The target is the DUF3558 domain-containing protein from Gordonia jinhuaensis.

Target sequence: MNVNSTKDLSTVTATIDGEHSPYADSLPNICPRFPDSALIKAGLDPQMGRNPLSGKTTGLLQSCSLAASDPSGREFQLWSVAVGITSQNIRQIIDQSQIHVIRSNVSIGPHSAYMFHSDGDGPLECSVAWGTFFGSVMIDFNGEEWDPIDPCAKVVDVAKVLYPYIPARPSEMR

Starting minibinder sequence: MSKPKITIEVDGDDVTVTVEDEDGTLEVESHVAAKLPDGALRVHFVYINKKTEPIFMKSKRVKL

Structure prediction before any mutation:
């Protein structure tokens, strides 16, 4: 069943699979959680900014767009990642009809992740996601043709650096 | 329709992303994530279908 409009999306819906996360309206903005040193270790440039984006429905998704820059100029990005947290469980993510799982059980620290493509992804795009106590984490890699990088290897490398800064237990949700 | 139609419109610094699915058309949250060397824009957006395909987080290249 689909939610019918943007105004309906402004309310938390508990009906997507009959389950309602206690975190549906309380997911934190994750952009400030990544220190500059972690971004640099992941190959990202903190001076390109941290671009938070949430869905129209507060609490269902918080995301942070992060970029790697050309070292000589910082005028454009070489590639980017988007890190998202959602109150929806991992099955709600990977069972979407546009999602095509490439691998399961990809190790990202203690997490067992799914690696996937979405319909409309280009050859330089790849994503991982894993379940957690509040719902799920998603990380999307978006490459550019002037600096082609293996997107599935890179998204795993980035996730391995950044996952420790994503809440792993309720006391870290502040 | 079984696949949503995504439209990205650029007017100067303003970007509008709309998604058409079987429930109608909605404008979703978006921003320009990067300006690319060939003059294109990288646009990041999120789309939520709360019923059957709950979360869609995407980044698309828009040629001007």
């Amino acid at each position: 069943m689909n939610v019918n409009s943007t105004k309906d999306l402004s309310t938390v819906t508990a009906t997507i699979d009959g389950e309602h996360s206690p975190y549906a309206d309380s997911l934190p903005n994750i952009c400030p959680r990544f220190p500059d040193s972690a971004l640099i270790k992941a190959g990202l440039d903190p001076q390109m900014g941290r671009n938070p984006l949430s869905g129209k429905t507060t609490g269902l998704l918080q995301s942070c767009s992060l970029a790697a820059s050309d070292p000589s100029g910082r005028e454009f990005q070489l590639w980017s990642v988007a890190v998202g947290i959602t109150s929806q469980n991992i099955r709600q993510i990977i069972d979407q009809s546009q999602i095509h799982v490439i691998r399961s059980n990809v190790s990202i620290g203690p997490h067992s992740a799914y690696m996937f493509h979405s319909d409309g992804d280009g050859p330089l795009e790849c994503s991982v996601a894993w379940g957690t106590f509040f719902g799920s984490v998603m990380i999307d890699f978006n490459g550019e043709e002037w600096d082609p990088i293996d997107p599935c290897a890179k998204v795993v490398d980035v996730a391995k650096v950044l996952y420790p800064y994503i809440p792993a237990r309720p006391s870290e949700m502040r | 329709m079984s696949k949503p139609k995504i439209t990205i419109e650029v007017d100067g610094d303003d970007v509008t992303v709309t998604v058409e699915d079987e429930d109608g058309t909605l404008e979703v949250e978006s921003h320009v994530a990067a300006k690319l060397p060939d003059g294109a824009l990288r646009v990041h957006f999120v789309y939520i279908n709360k019923k059957t395909e709950p979360i869609f987080m995407k980044s698309k290249r828009v040629k001007l």

All structures and binding outcomes here are computational predictions for each variant, not measurements.

The first candidate is D23F/F45L. The binder's D23 sits in a loop with no steady target contact, and its strand residue F45 only grazes target L53. If the binder takes on these swaps, its engagement with the target is predicted to be preserved. F23 finds no partner and L45 still just brushes L53, so the new side chains probably change little at the interface. The starting design remains the parent sequence.

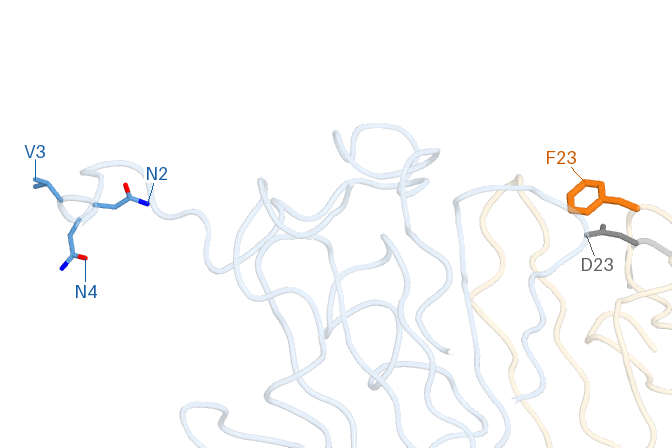
D23F near target N2, V3 and N4, with the old side chain in gray, the new one in orange and target residues in blue. In every panel, a dashed line is a polar contact in that particular model; the text goes by what most predictions agree on, which may be fewer bonds.

P37I replaces a binder loop proline that rests against the target's aromatic F76 and W146. With this swap, the binder is expected to rank below the parent sequence. The model cannot place it confidently, so there are no new contacts to interpret. A branched hydrocarbon may fit these rings less well than proline, or may alter the loop's shape. P37 stays.

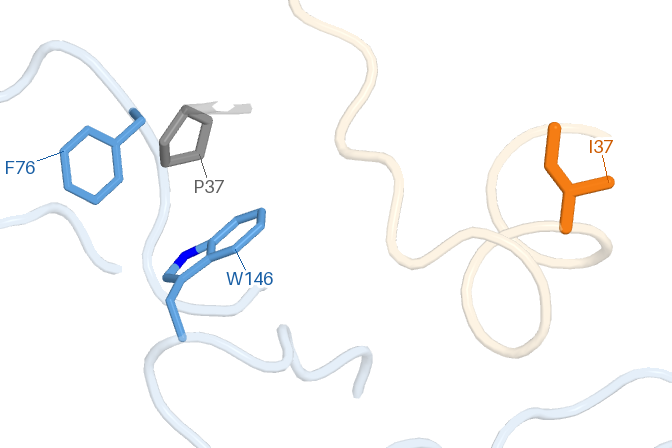
P37I laid onto the parent sequence's pose, with target F76 and W146.

D23Q/V46L changes the binder's contact-free D23 and its V46, a strand residue touching target L53, S54 and L61. The predicted outcome is essentially no change in affinity. Q23 makes no steady contact, while L46 keeps both target leucines but loses S54. Either aliphatic side chain seems adequate for this greasy patch. Neither swap is kept.

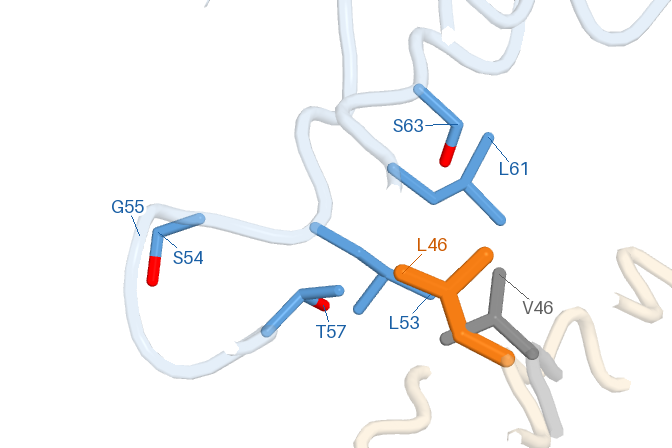
V46L with target L53, S54, L61 and their neighbors.

A34Y/P37R changes the binder's strand residue A34, which touches target Q77, and the loop proline beside target F76 and W146. This variant is predicted to bind more avidly than the parent sequence. The pose shifts, and Y34 lies against target S65, A67 and Q77, hydrogen bonding to N51 and to the side chain and backbone of S65. R37 retains the aromatic contacts and adds a salt bridge to target D70. Both residues combine broad packing surfaces with polar tips, so either could explain the gain. The pair is carried forward.

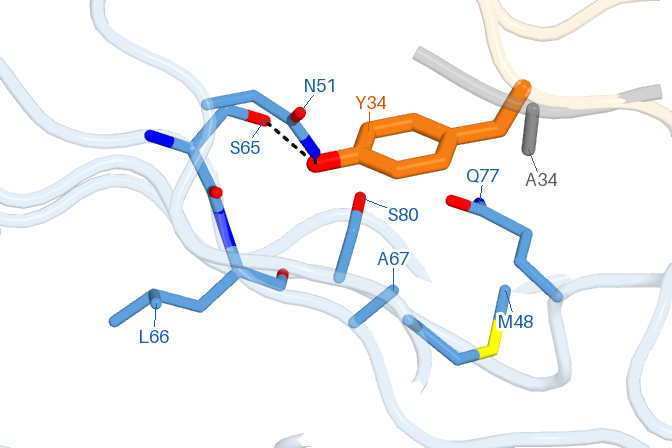
A34Y with target N51, S65, A67, Q77 and their neighbors.

R37Q alone replaces the binder arginine that touches target D70, F76 and W146. As modeled, it appears to impair binding. Q37 keeps only W146, losing both the salt bridge and F76. Arginine's reach and charge probably suit this site better than a shorter, neutral amide. R37 stays.

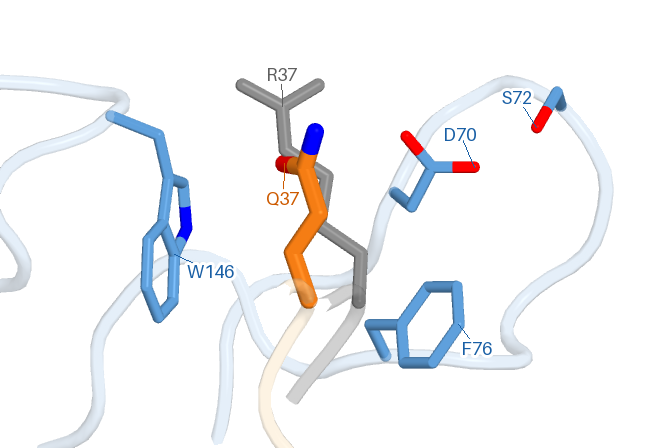
R37Q with target D70, S72, F76 and W146.

S30R changes a binder loop serine that touches target L53 and S54 and hydrogen bonds to the S54 backbone. If the binder takes on this swap, its engagement is expected to be enhanced. R30 gives up that bond but stretches along target P52, L53 and S54, while binder H44 gains contact with target S65 and S80. No salt bridge appears, so the benefit plausibly comes from arginine's long chain covering more of the target loop. This becomes the parent sequence.

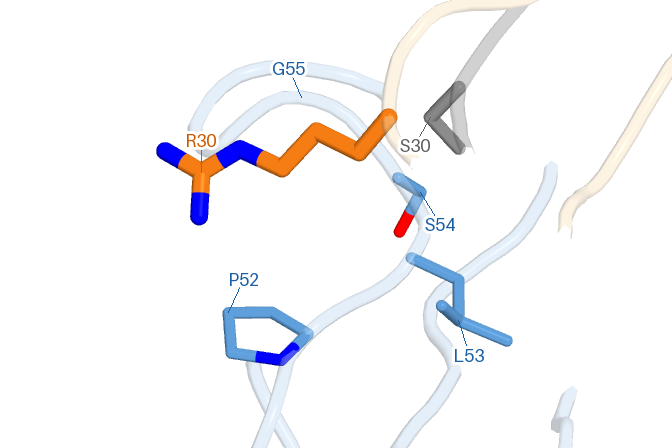
S30R with target P52, L53, S54 and G55.

R30S/Y34A restores two starting residues. In the parent sequence, R30 covers target P52 to S54, while Y34 touches M48, A67 and Q77 and hydrogen bonds to N51, S65 and L66. With both reversions, the binder is predicted to rank below the parent sequence. S30 only skims L53, and A34 keeps just Q77. The loss fits a role for both large side chains, although it does not isolate the tyrosine's share. R30 and Y34 remain.

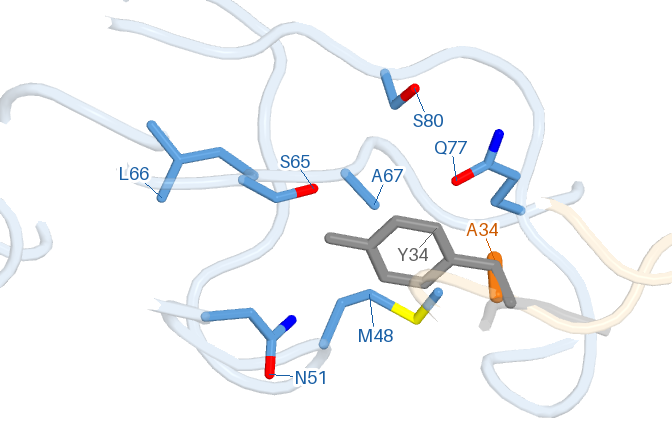
Y34A with target M48, N51, S65, L66, A67, Q77 and S80.

In E29Q/F56T, the binder's loop residue E29 starts out grazing target G55, and its strand residue F56 leans on target Q98. The predicted affinity is about the same. Q29 touches target L9 and S54 and hydrogen bonds to the G55 backbone, while T56 nearly loses Q98. These changes may offset each other, or neither may matter much. The parent sequence is unchanged.

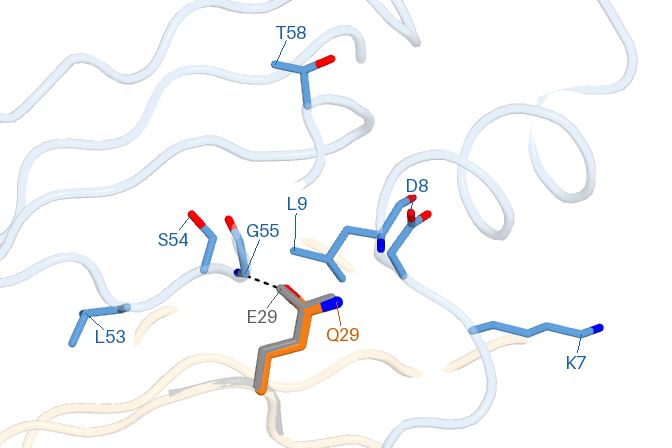
E29Q with target L9, S54, G55 and their neighbors.

I55L alters a binder strand residue nestled against target L60, L61 and Q88. This variant is expected to bind about as well as the parent sequence. L55 keeps L61 and Q88 and trades L60 for T86, suggesting that this largely nonpolar patch accepts more than one aliphatic shape. The swap is not adopted.

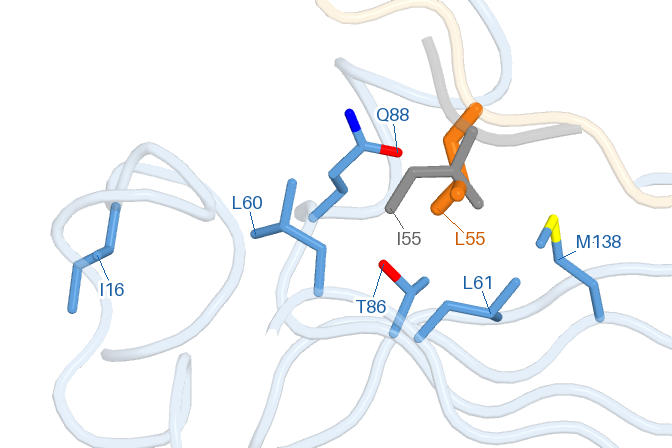
I55L with target L60, L61, T86, Q88 and their neighbors.

D38L/R42G removes two binder charges. Loop residue D38 touches target W146, while strand residue R42 touches Q77, hydrogen bonds to the G143 backbone and forms a salt bridge with E144. As modeled, the pair appears to impair binding severely. No reliable pose emerges. Glycine erases the arginine's interactions and may loosen the strand, but D38L could also contribute. Both swaps are discarded.

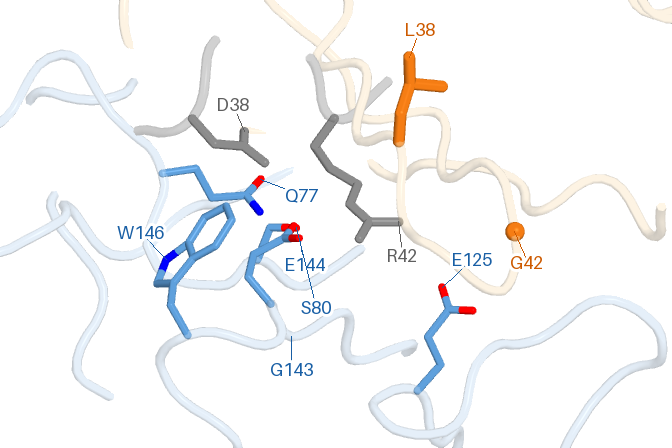
D38L/R42G laid onto the parent sequence's pose, with target Q77, G143, E144, W146 and their neighbors.

L36Q/P54S changes two binder strand residues: L36 touches target Q77, E144 and W146, and P54 touches target Q96. If the binder takes on both, its engagement is predicted to be enhanced. In a shifted pose, Q36 meets target M48 and hydrogen bonds to the L78 backbone, while S54 adds a hydrogen bond to Q96. Polar side chains may suit these spots because they can bond where leucine and proline only pack, though the two effects cannot be separated. Both are carried forward.

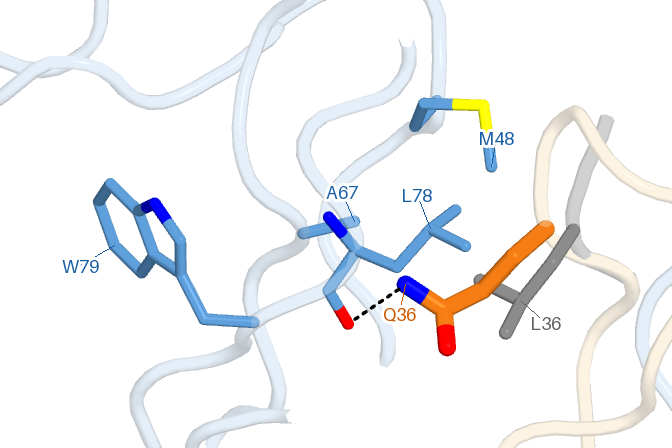
L36Q with target M48, A67, L78 and W79, the old binder laid onto the new pose.

R42F replaces the binder arginine that now hydrogen bonds to target S80 and the L78 backbone and pairs with E144. With this swap, the binder is expected to rank far below the parent sequence. F42 lies against Q77 and S80 but can supply neither the hydrogen bonds nor the salt bridge. Bulk alone seems insufficient at this polar, acidic site, a reading that also fits the glycine candidate. R42 stays.

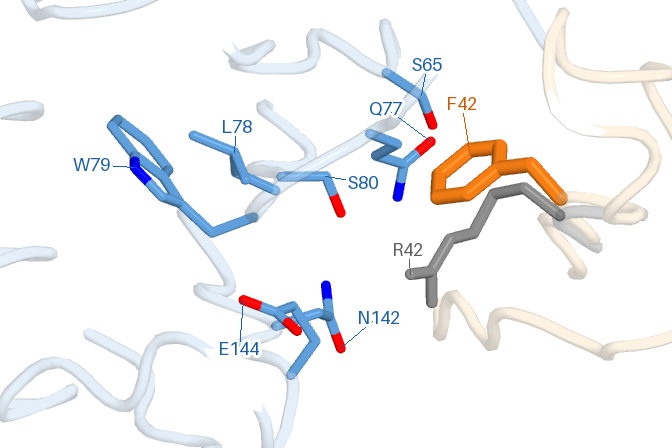
R42F with target Q77, L78, S80, E144 and their neighbors.

Next comes Y34F/R37Y/N49F/E53M. In the current pose, binder Y34 touches target N51, S65 and A67 and hydrogen bonds to S65, while R37 pairs with target D45 and touches F76. Binder N49 grazes target Q98, and E53 touches target I16. The predicted outcome is a large loss of affinity. The model finds no dependable placement. Losing the tyrosine hydroxyl or the arginine charge could be responsible, but the four swaps cannot be judged separately. None is kept.

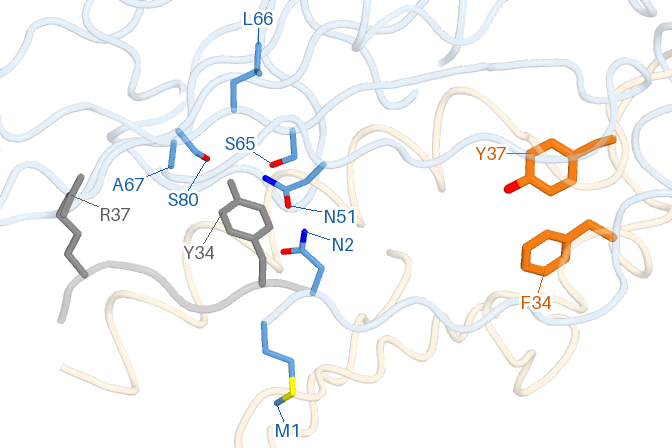
Y34F and R37Y laid onto the parent sequence's pose, with target N51, S65, A67 and other nearby residues.

D13N/I48V changes the binder's loop residue D13, touching target M1, and strand residue I48, touching target V12. This variant is predicted to bind about as well as the parent sequence. N13 has no steady partner and V48 only brushes target L60, so the old contacts near the start of the target chain probably contribute little. The parent sequence stands.

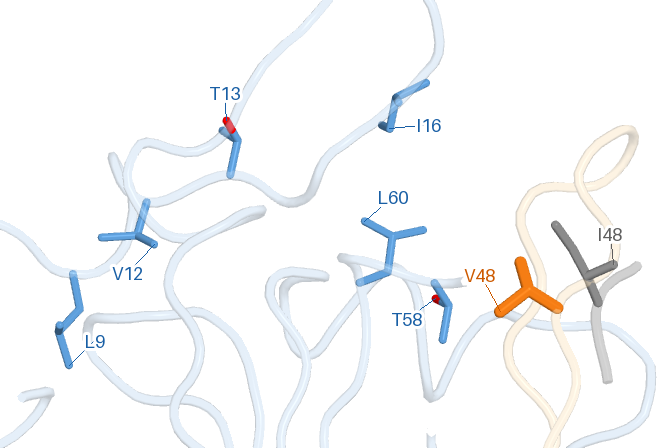
I48V with target V12, L60 and their neighbors.

In V28I/E29D/F45H/K60E, binder V28 starts out grazing target K7, and E29 touches L9 and shares a backbone hydrogen bond with K7. Binder F45 skims target L53, while K60 bonds to the target's G120 backbone and pairs with E125. As modeled, the combination appears to impair binding. The pose shifts, D29 and E60 have no steady partners, and I28 and H45 only brush target K56 and L53, respectively. Reversing a charge beside E125 is a plausible cause, but no swap is isolated. All are dropped.

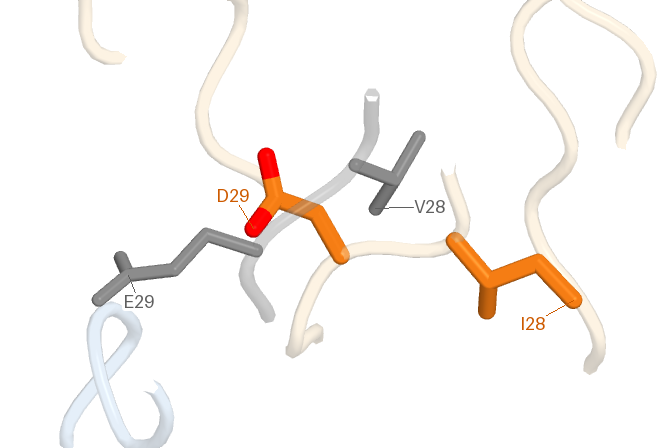
E29D and V28I, with the old binder laid onto the new pose and no target residue close enough to be drawn.

T25P/L26Y/I48T/I55V changes four binder strand residues. T25 and L26 have no steady target contact, I48 touches target V12, and I55 touches target L60, L61 and Q88, with a backbone hydrogen bond to Q88. If the binder takes on these swaps, its engagement is expected to be enhanced. The pose shifts, bringing T48 against L60, while V55 keeps the isoleucine's contacts and adds target T86 and M138. The smaller side chains may let the strands settle closer, though P25 and Y26, still without steady contacts, could act through the binder's fold. All four enter the parent sequence.

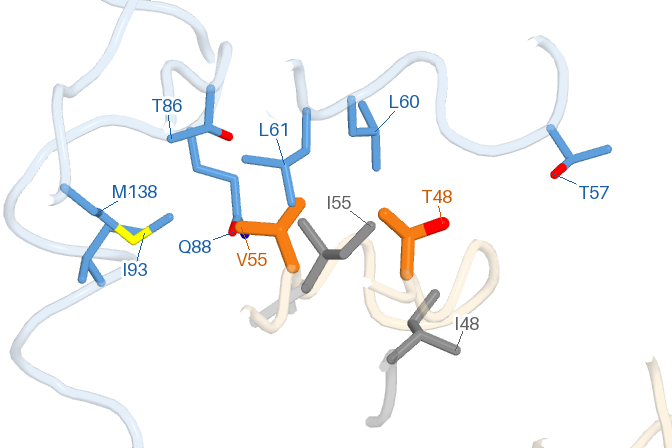
I55V and I48T with target L60, L61, T86, Q88, M138 and their neighbors.

F45I changes the binder phenylalanine that only grazes target L53. With this swap, the binder is predicted to rank far below the parent sequence. I45 has no steady contact, and binder E29, Y34 and Q36 lose interactions with target K56, M48 and Q77, respectively. The phenylalanine's own small contact does not explain so large a drop. Leucine was tolerated here in an earlier background, so isoleucine's branching next to the backbone may disturb the binder's internal packing. F45 stays.

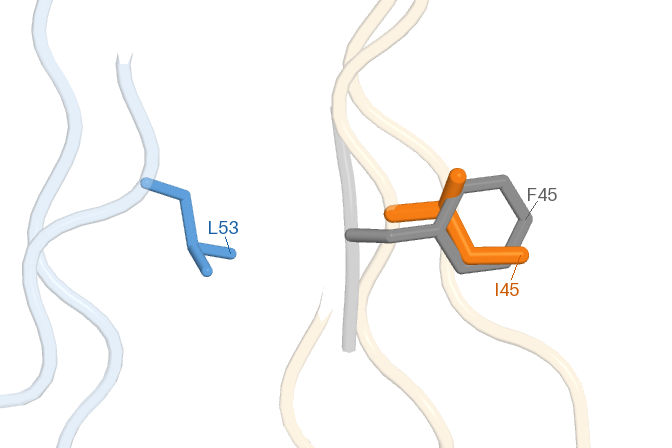
F45I with target L53.

The best design overall combines T25P/L26Y/S30R/A34Y/L36Q/P37R/I48T/P54S/I55V, and it is predicted to bind far better than the start, with a confidently modeled interface.

Final sequence: MSKPKITIEVDGDDVTVTVEDEDGPYEVERHVAYKQRDGALRVHFVYTNKKTESVFMKSKRVKL

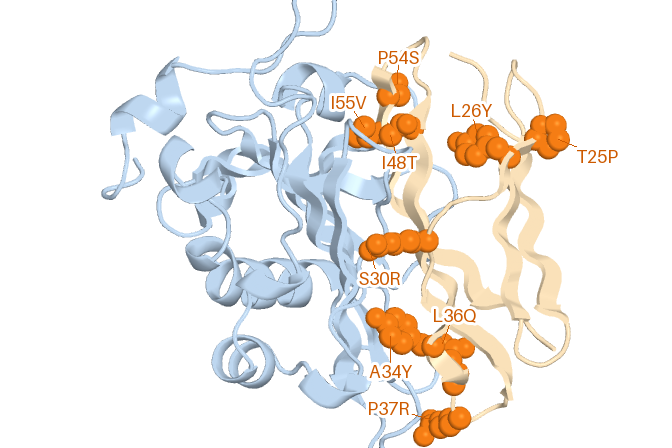
The final complex, with the target in pale blue, the binder in pale orange and side chains that differ from the start as orange spheres.

The predictions favor a binder that pairs polar anchors with aliphatic packing. The clearest anchor is arginine at binder position 42, which ends up forming salt bridges with target E125 and E144. Tyrosine at 34 offers a ring for target M48, A67, Q77 and S80, along with hydrogen bonds to N51, S65 and L66. Arginine at 30 covers target P52 to S54, and arginine at 37 lies against F76 and W146, although its salt bridges vary with the pose and are absent from the final model. Glutamine at 36, adopted together with serine at 54, finishes bonded to target Q77 and E144.

Around target L53, L60, L61 and M138, the predictions favor modest side chains on the binder's strands: valine or leucine at 46, a small residue such as threonine at 48, and an aliphatic one at 55, with the unchanged M57 covering A82, G84 and M138. They disfavor removing the arginine at 42, placing isoleucine or glutamine at 37, and shrinking 30 and 34 together. They also warn against isoleucine at 45, a position that matters in the model despite having almost no contact with the target.